The target was 4-carboxymuconolactone decarboxylase from Alphaproteobacteria, or possibly one domain of it. The site, approached by a nanobody, spanned several helices and their adjoining loops.

Target sequence: MSTKDDFERGVEVRSTLFGEERTRQSLANRDPLNERFQELLTSYCFGSLWGRDGVAWRDRSLMTMAIVAAQHRFPEFETHVKLALRNGCEREVIIELVRHLAIYCGIPTGLEAFRTVQRVFQDSAAPGSN

Starting nanobody: EVQLVESGGGLVQPGGSLRLSCAASGRSIRFYAMGWFRQAPGQEREFVALIIDQLRKIDYSDSAKGRFTISRDNAKNTVYLQMNSLKPEDTGVYFCAAERIHGEEFSYWGQGTQVTVSS

Here is the predicted structure of the unmutated complex.
Amino acid sequence: MSTKDDFERGVEVRSTLFGEERTRQSLANRDPLNERFQELLTSYCFGSLWGRDGVAWRDRSLMTMAIVAAQHRFPEFETHVKLALRNGCEREVIIELVRHLAIYCGIPTGLEAFRTVQRVFQDSAAPGSN
Amino acid sequence: EVQLVESGGGLVQPGGSLRLSCAASGRSIRFYAMGWFRQAPGQEREFVALIIDQLRKIDYSDSAKGRFTISRDNAKNTVYLQMNSLKPEDTGVYFCAAERIHGEEFSYWGQGTQVTVSS
Repeated sequence: MSTKDDFERGVEVRSTLFGEERTRQSLANRDPLNERFQELLTSYCFGSLWGRDGVAWRDRSLMTMAIVAAQHRFPEFETHVKLALRNGCEREVIIELVRHLAIYCGIPTGLEAFRTVQRVFQDSAAPGSN
Repeated sequence: EVQLVESGGGLVQPGGSLRLSCAASGRSIRFYAMGWFRQAPGQEREFVALIIDQLRKIDYSDSAKGRFTISRDNAKNTVYLQMNSLKPEDTGVYFCAAERIHGEEFSYWGQGTQVTVSS
């Protein structure tokens, strides 16, 4: 009951967060290693965490951005800055997150986070501006 | 598929209040943007209120702001519109609408409930 329900909920949540086509492509890969990993990711991350009641996706995006930046996972941080904007995080709140990182994780971490946020904000505002 | 059924409409005098309900079935509204729209006779359907719980987002039309409150009860899979200080221009059929979060247009609509504000 719970594992199958978690997977079905996970597909719905993942598709809503990252897009139906992207989710379909990830789940359609029949490589045995990828299939087991995608089932775990879909059920556990999306079904059993993001799909839970009690904490809005906006707030989950703030948590995730902080965690991945603190661990210096900046490609993942960039992905989650973009998702946070889609999930309703205001730009000003994301800048406050950068300030938190600078204080609690050190200025170099804060600077890298700032550069990433700045790039995402510029890409959102002005496509093709060299 | 999401099915939506509105209730709570009726006849009320100017200055009065009504509370509309929208019962959803088929899917949990947790992952949906939920809205209220209204349509007066001979006019186009117009936006009244929007709630997207997962995005901490609530929006109102200018005419609703300050007088109407949208809310939701996820356990009952129901969305509400509390309408206070009603005016004759609020008269119309009120529709509940839903769309998957990040969707472009509302795809699911209820049948509507009539609200009439007159002396």

All structures and effects on binding described here were computed by a model, not measured. Numbering runs sequentially along each chain and follows no antibody scheme.

At the start, target W57 was met by all three binding loops, through F31 in CDR1, Q54 in CDR2 and I101 in CDR3. Binder R27 and R56 formed salt bridges with target E12 and D59, respectively. Each mutant was built from and compared with the working design, meaning the best design so far.

## Mutant 1: position 54

The edit Q to E at position 54 was disfavored by the calculation. The glutamine had rested against target W57 and hydrogen-bonded to the backbone of target W57 and R58. The mutant could not be placed reliably, but a negative charge may have been costly in that spot.

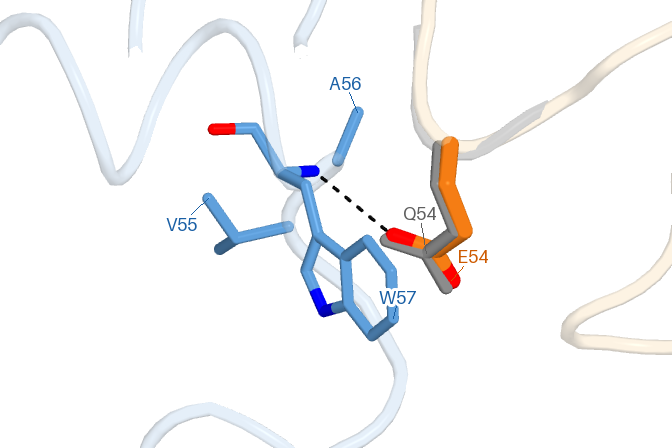
Q to E at position 54, with the old side chain gray, the new one orange, and target V55, A56 and W57 blue. These views use one predicted model apiece and draw its polar contacts as dashes; the discussion ignores those that don't recur across predictions.

## Mutant 2: position 31

With F to Y at position 31, predicted affinity was essentially unchanged. The ring still lay against target E12, V13, G51 and W57, giving up contact with target R9 and gaining a hydrogen bond to the G51 backbone. Either aromatic seemed to fit, and F31 stayed.

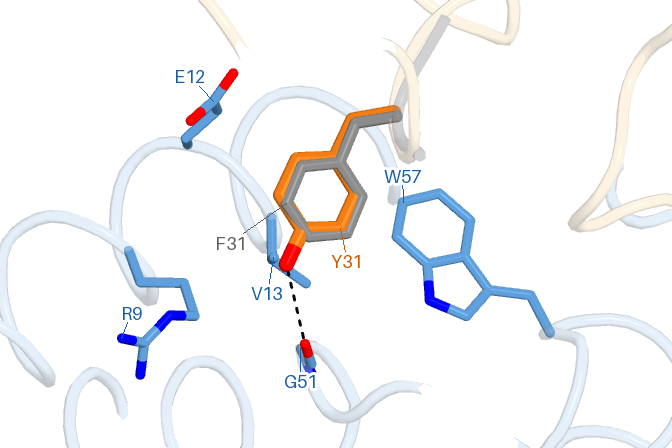
F to Y at position 31, with target R9, E12, V13, G51 and W57.

## Mutant 3: positions 31, 54 and 100

Combining F to I at position 31, Q to I at position 54 and R to Y at position 100 made predicted affinity fall steeply. Binder F31 and Q54 had both touched target W57, while R100 in CDR3 had leaned on target T16. No dependable pose emerged, and the loss could not be assigned to one edit.

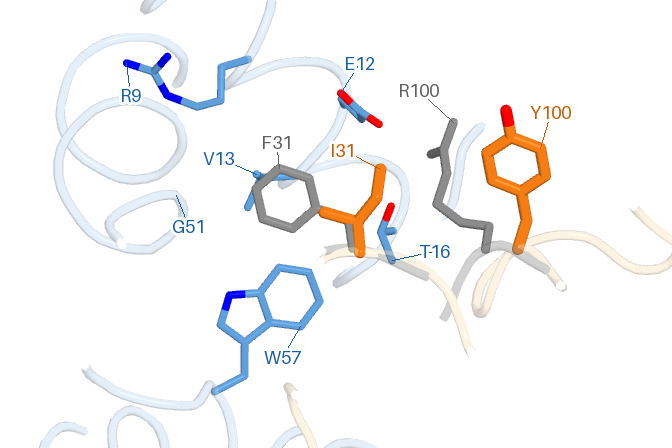
F to I at position 31 and R to Y at position 100, overlaid on the earlier pose, with target E12, V13, T16 and W57.

## Mutant 4: position 101

Changing I to Q at position 101 was predicted to diminish binding greatly. Isoleucine had fitted against target T16 and W57. The mutant's placement was uncertain, though a polar amide was plausibly a poor match for those methyl and ring surfaces.

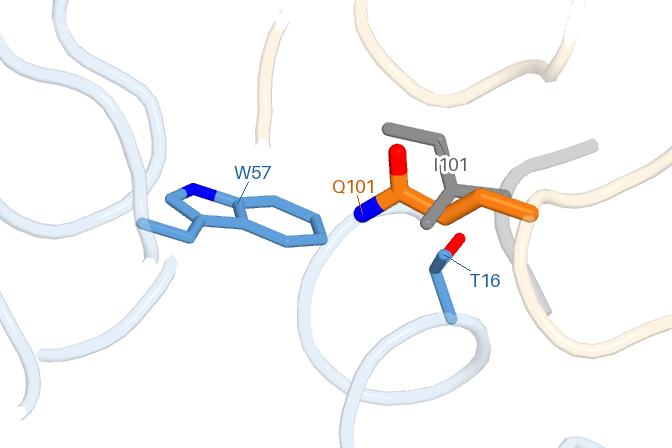
I to Q at position 101, beside target T16 and W57.

## Mutant 5: position 30

R to Q at position 30, in CDR1, ranked about level with the working design and was not kept. Arginine had touched target D53 and hydrogen-bonded to the target G51 backbone, but sat near the like charge of target R9. Glutamine removed that charge, kept both contacts and added a bond to the target R52 backbone, all without clear benefit.

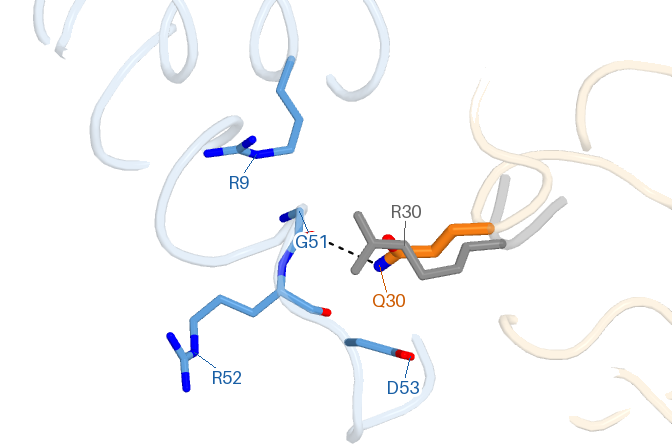
R to Q at position 30, with target R9, G51, R52 and D53.

## Mutant 6: position 30

The calculation was similarly indifferent to R to Y at position 30, so R30 remained. Tyrosine still touched target D53 and bonded to the backbone of target R52 instead of G51, while binder R100 lost contact with target T16. Position 30 appeared to tolerate quite different side chains.

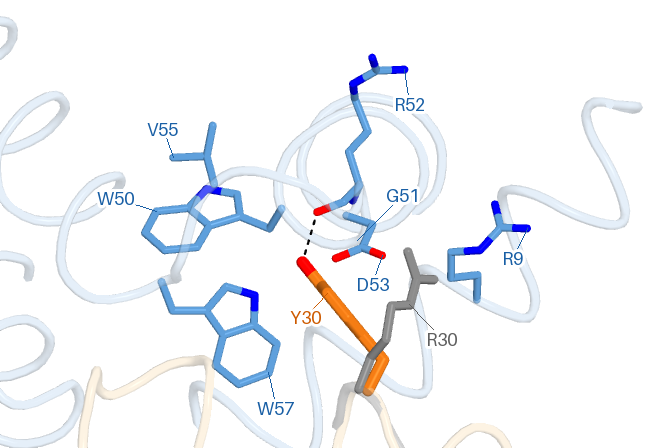
R to Y at position 30, near target R9, G51, R52 and D53.

## Mutant 7: position 101

I to L at position 101 was inferior by the score. The model gave no trustworthy pose to compare with isoleucine's fit against target T16 and W57. Since leucine is also hydrophobic and of the same size, shape probably mattered here as well as polarity.

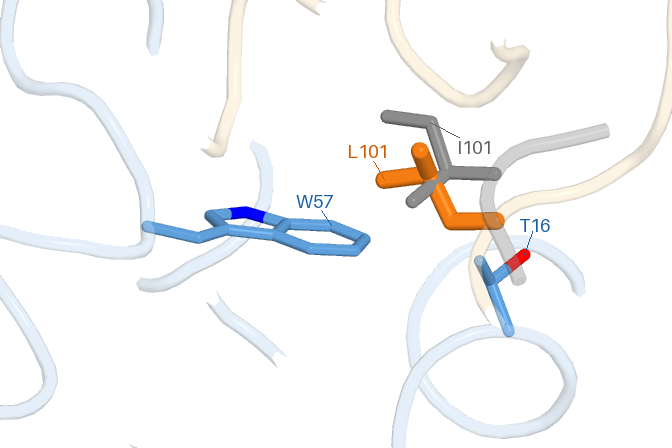
I to L at position 101, beside target T16 and W57.

## Mutant 8: position 100

Predicted affinity fell sharply with R to G at position 100. Arginine had touched only target T16, a contact that mutant 6 lost without evident cost, so contacts did not explain the drop. Glycine may have made CDR3 too flexible, but no reliable structure was available to check.

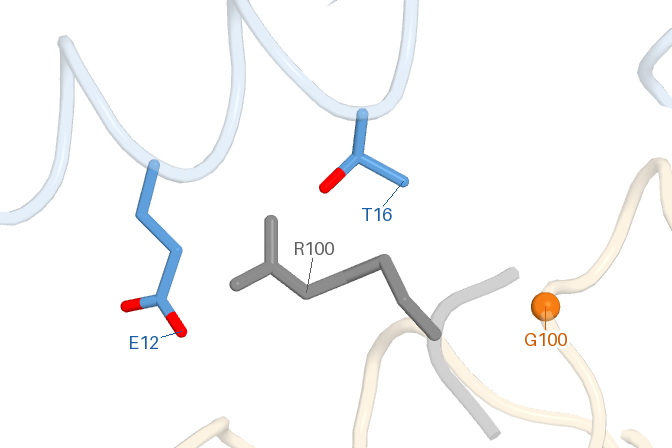
R to G at position 100, with target E12 and T16.

## Mutant 9: position 56

R to M at position 56, in CDR2, left the ranking about the same and was not adopted. Methionine kept the packing against target A56 and R58 but lost the salt bridge to target D59, and binder R100 again parted from target T16. The salt bridge therefore looked dispensable when a long side chain remained.

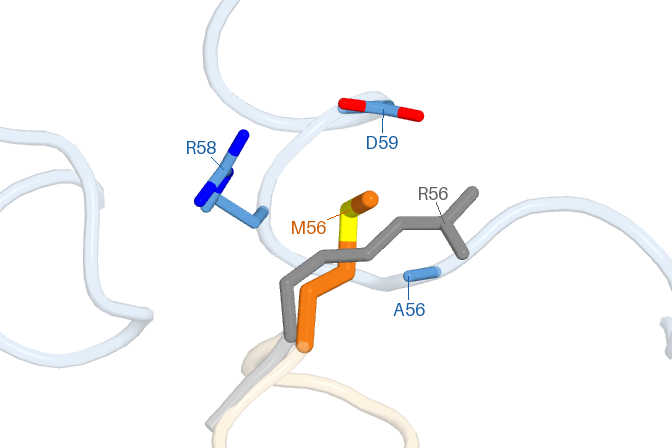
R to M at position 56, with target A56, R58 and D59.

## Mutant 10: position 54

The calculation strongly disfavored Q to M at position 54. It could not settle on a pose to replace the one with glutamine bonded along target W57 and R58. As both a charged and a nonpolar substitute of similar length had ranked lower, the neutral amide, which can donate hydrogen bonds, seemed important.

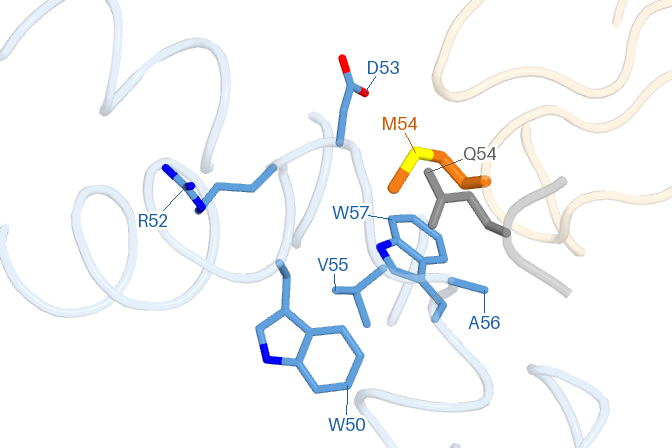
Q to M at position 54, near target V55, A56 and W57.

## Mutant 11: positions 53, 99 and 102

Together, D to W at position 53, E to R at position 99 and H to Y at position 102 were predicted to boost binding, and all entered the working design. In CDR2, binder D53 had only grazed target A56, whereas tryptophan lay against target G54 and A56, small residues that leave room for a broad ring. In CDR3, position 99 made no lasting contact before or after. Tyrosine, like histidine, touched target T16 and R86 and hydrogen-bonded to target N87.

Meanwhile, binder F31 lost contact with target R9 and G51, as did binder R100 with target T16. The added packing might have helped, but no edit was tested alone.

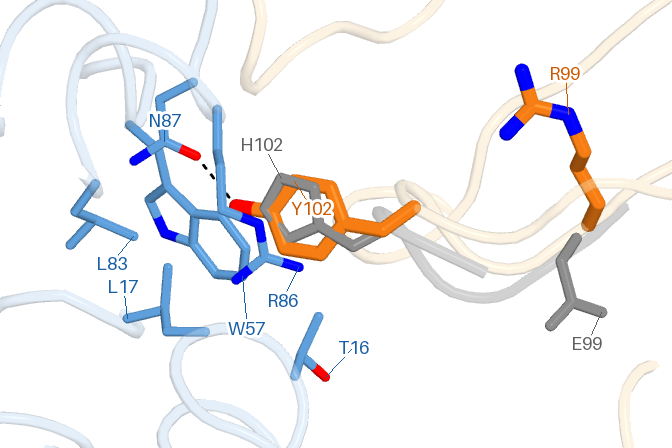
H to Y at position 102 and E to R at position 99, with target T16, R86 and N87.

## Mutant 12: position 55

Predicted affinity rose with L to M at position 55, in CDR2, and the edit was carried forward. Both side chains rested on target N87. Elsewhere, binder F31 gained contact with target T16 and binder Q54 lost a hydrogen bond to target W57. Flexible methionine may have fitted more easily, though the contacts gave no clear reason.

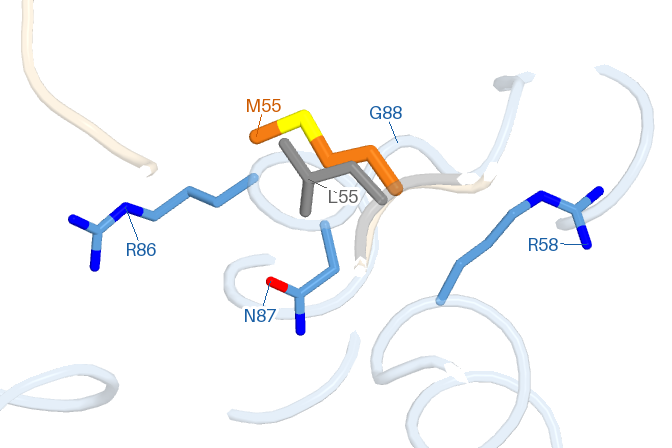
L to M at position 55, with target R58, R86, N87 and G88.

## Mutant 13: positions 28, 99 and 102

A mutant carrying S to T at position 28, R to G at position 99 and Y to F at position 102 ranked lower. Neither position 28, in CDR1, nor position 99 touched the target consistently in either design. Phenylalanine stayed against target T16 and R86 but, lacking a hydroxyl, lost the bond to target N87. Binder F31 also left target T16. The missing bond was a plausible cause, although the other edits could have contributed.

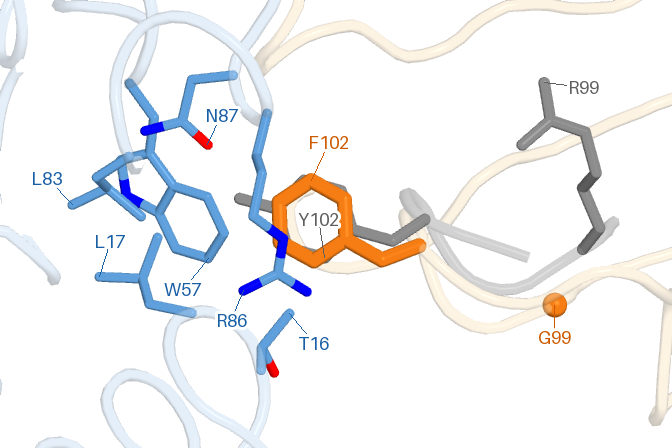
Y to F at position 102 and R to G at position 99, with target T16, R86 and N87.

## Mutant 14: position 102

Y to T at position 102 was far inferior by the score. Threonine kept contact with target T16 but appeared too short to reach target R86 and N87. Binder F31 lost target T16, while binder R30 picked up target D53.

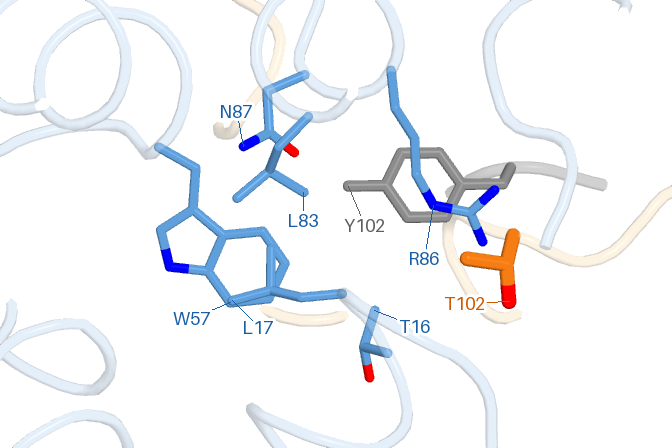
Y to T at position 102, near target T16, R86 and N87.

## Mutant 15: position 30

Tried on the updated working design, R to Q at position 30 ranked higher and was kept. Arginine had bonded to the target G51 backbone while lying near target R9, whereas glutamine merely brushed G51. Relief of charge repulsion may have helped, but the same edit was neutral in mutant 5, so its value apparently depended on the surrounding sequence.

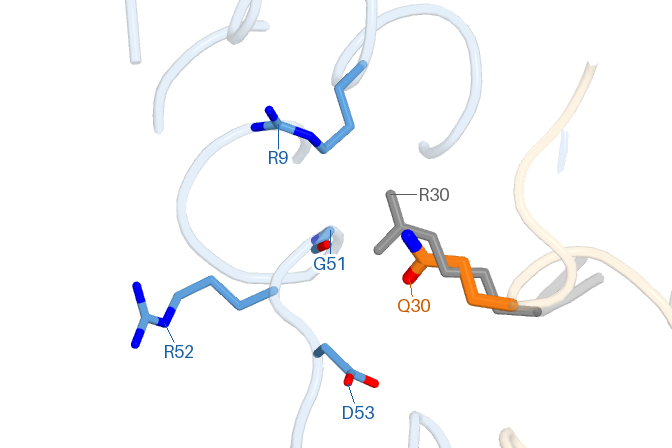
R to Q at position 30, with target R9, G51, R52 and D53.

## Mutant 16: position 102

Y to Q at position 102 was predicted to diminish binding. Glutamine only skimmed target T16 and R86 and made no bond to target N87. A new contact between binder M55 and target G88 did not compensate, suggesting that a flexible polar chain was no substitute for the ring.

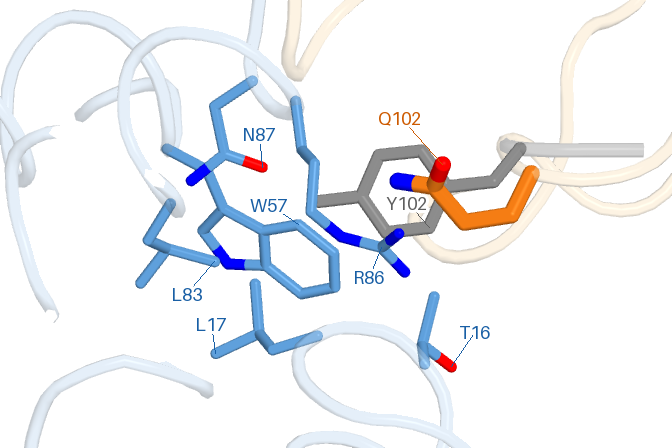
Y to Q at position 102, near target T16, R86 and N87.

## The resulting design

Mutant 15 was the best overall and ranked far above the start, with a moderately confident predicted interface. It carried R to Q at position 30, D to W at position 53, L to M at position 55, E to R at position 99 and H to Y at position 102.

Final nanobody: EVQLVESGGGLVQPGGSLRLSCAASGRSIQFYAMGWFRQAPGQEREFVALIIWQMRKIDYSDSAKGRFTISRDNAKNTVYLQMNSLKPEDTGVYFCAARRIYGEEFSYWGQGTQVTVSS

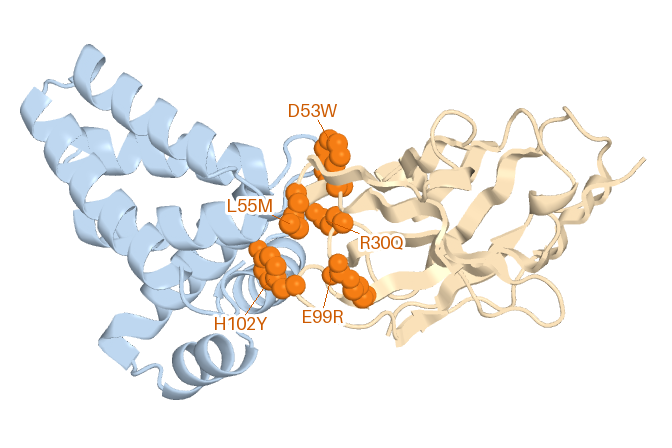
The final complex, with the target pale blue, the binder pale orange and side chains that differ from the start as orange spheres.

The predictions favored a binder that surrounded target W57 with an aromatic ring at position 31, glutamine at 54 and isoleucine at 101. At 102, they favored a ring able to rest on target T16 and R86 and hydrogen-bond to target N87. Methionine was preferred at 55, as was glutamine at 30 in the later background, while binder W53 and R99 were supported only as part of a group. Position 56 accepted arginine or methionine. In the final model, binder R27 paired with target E12, and framework R72 and N74 engaged target D53, though none of these was varied.

The calculations argued against glutamate or methionine at 54, glutamine or even leucine at 101, glycine at 100, and trading the ring at 102 for a smaller polar side chain.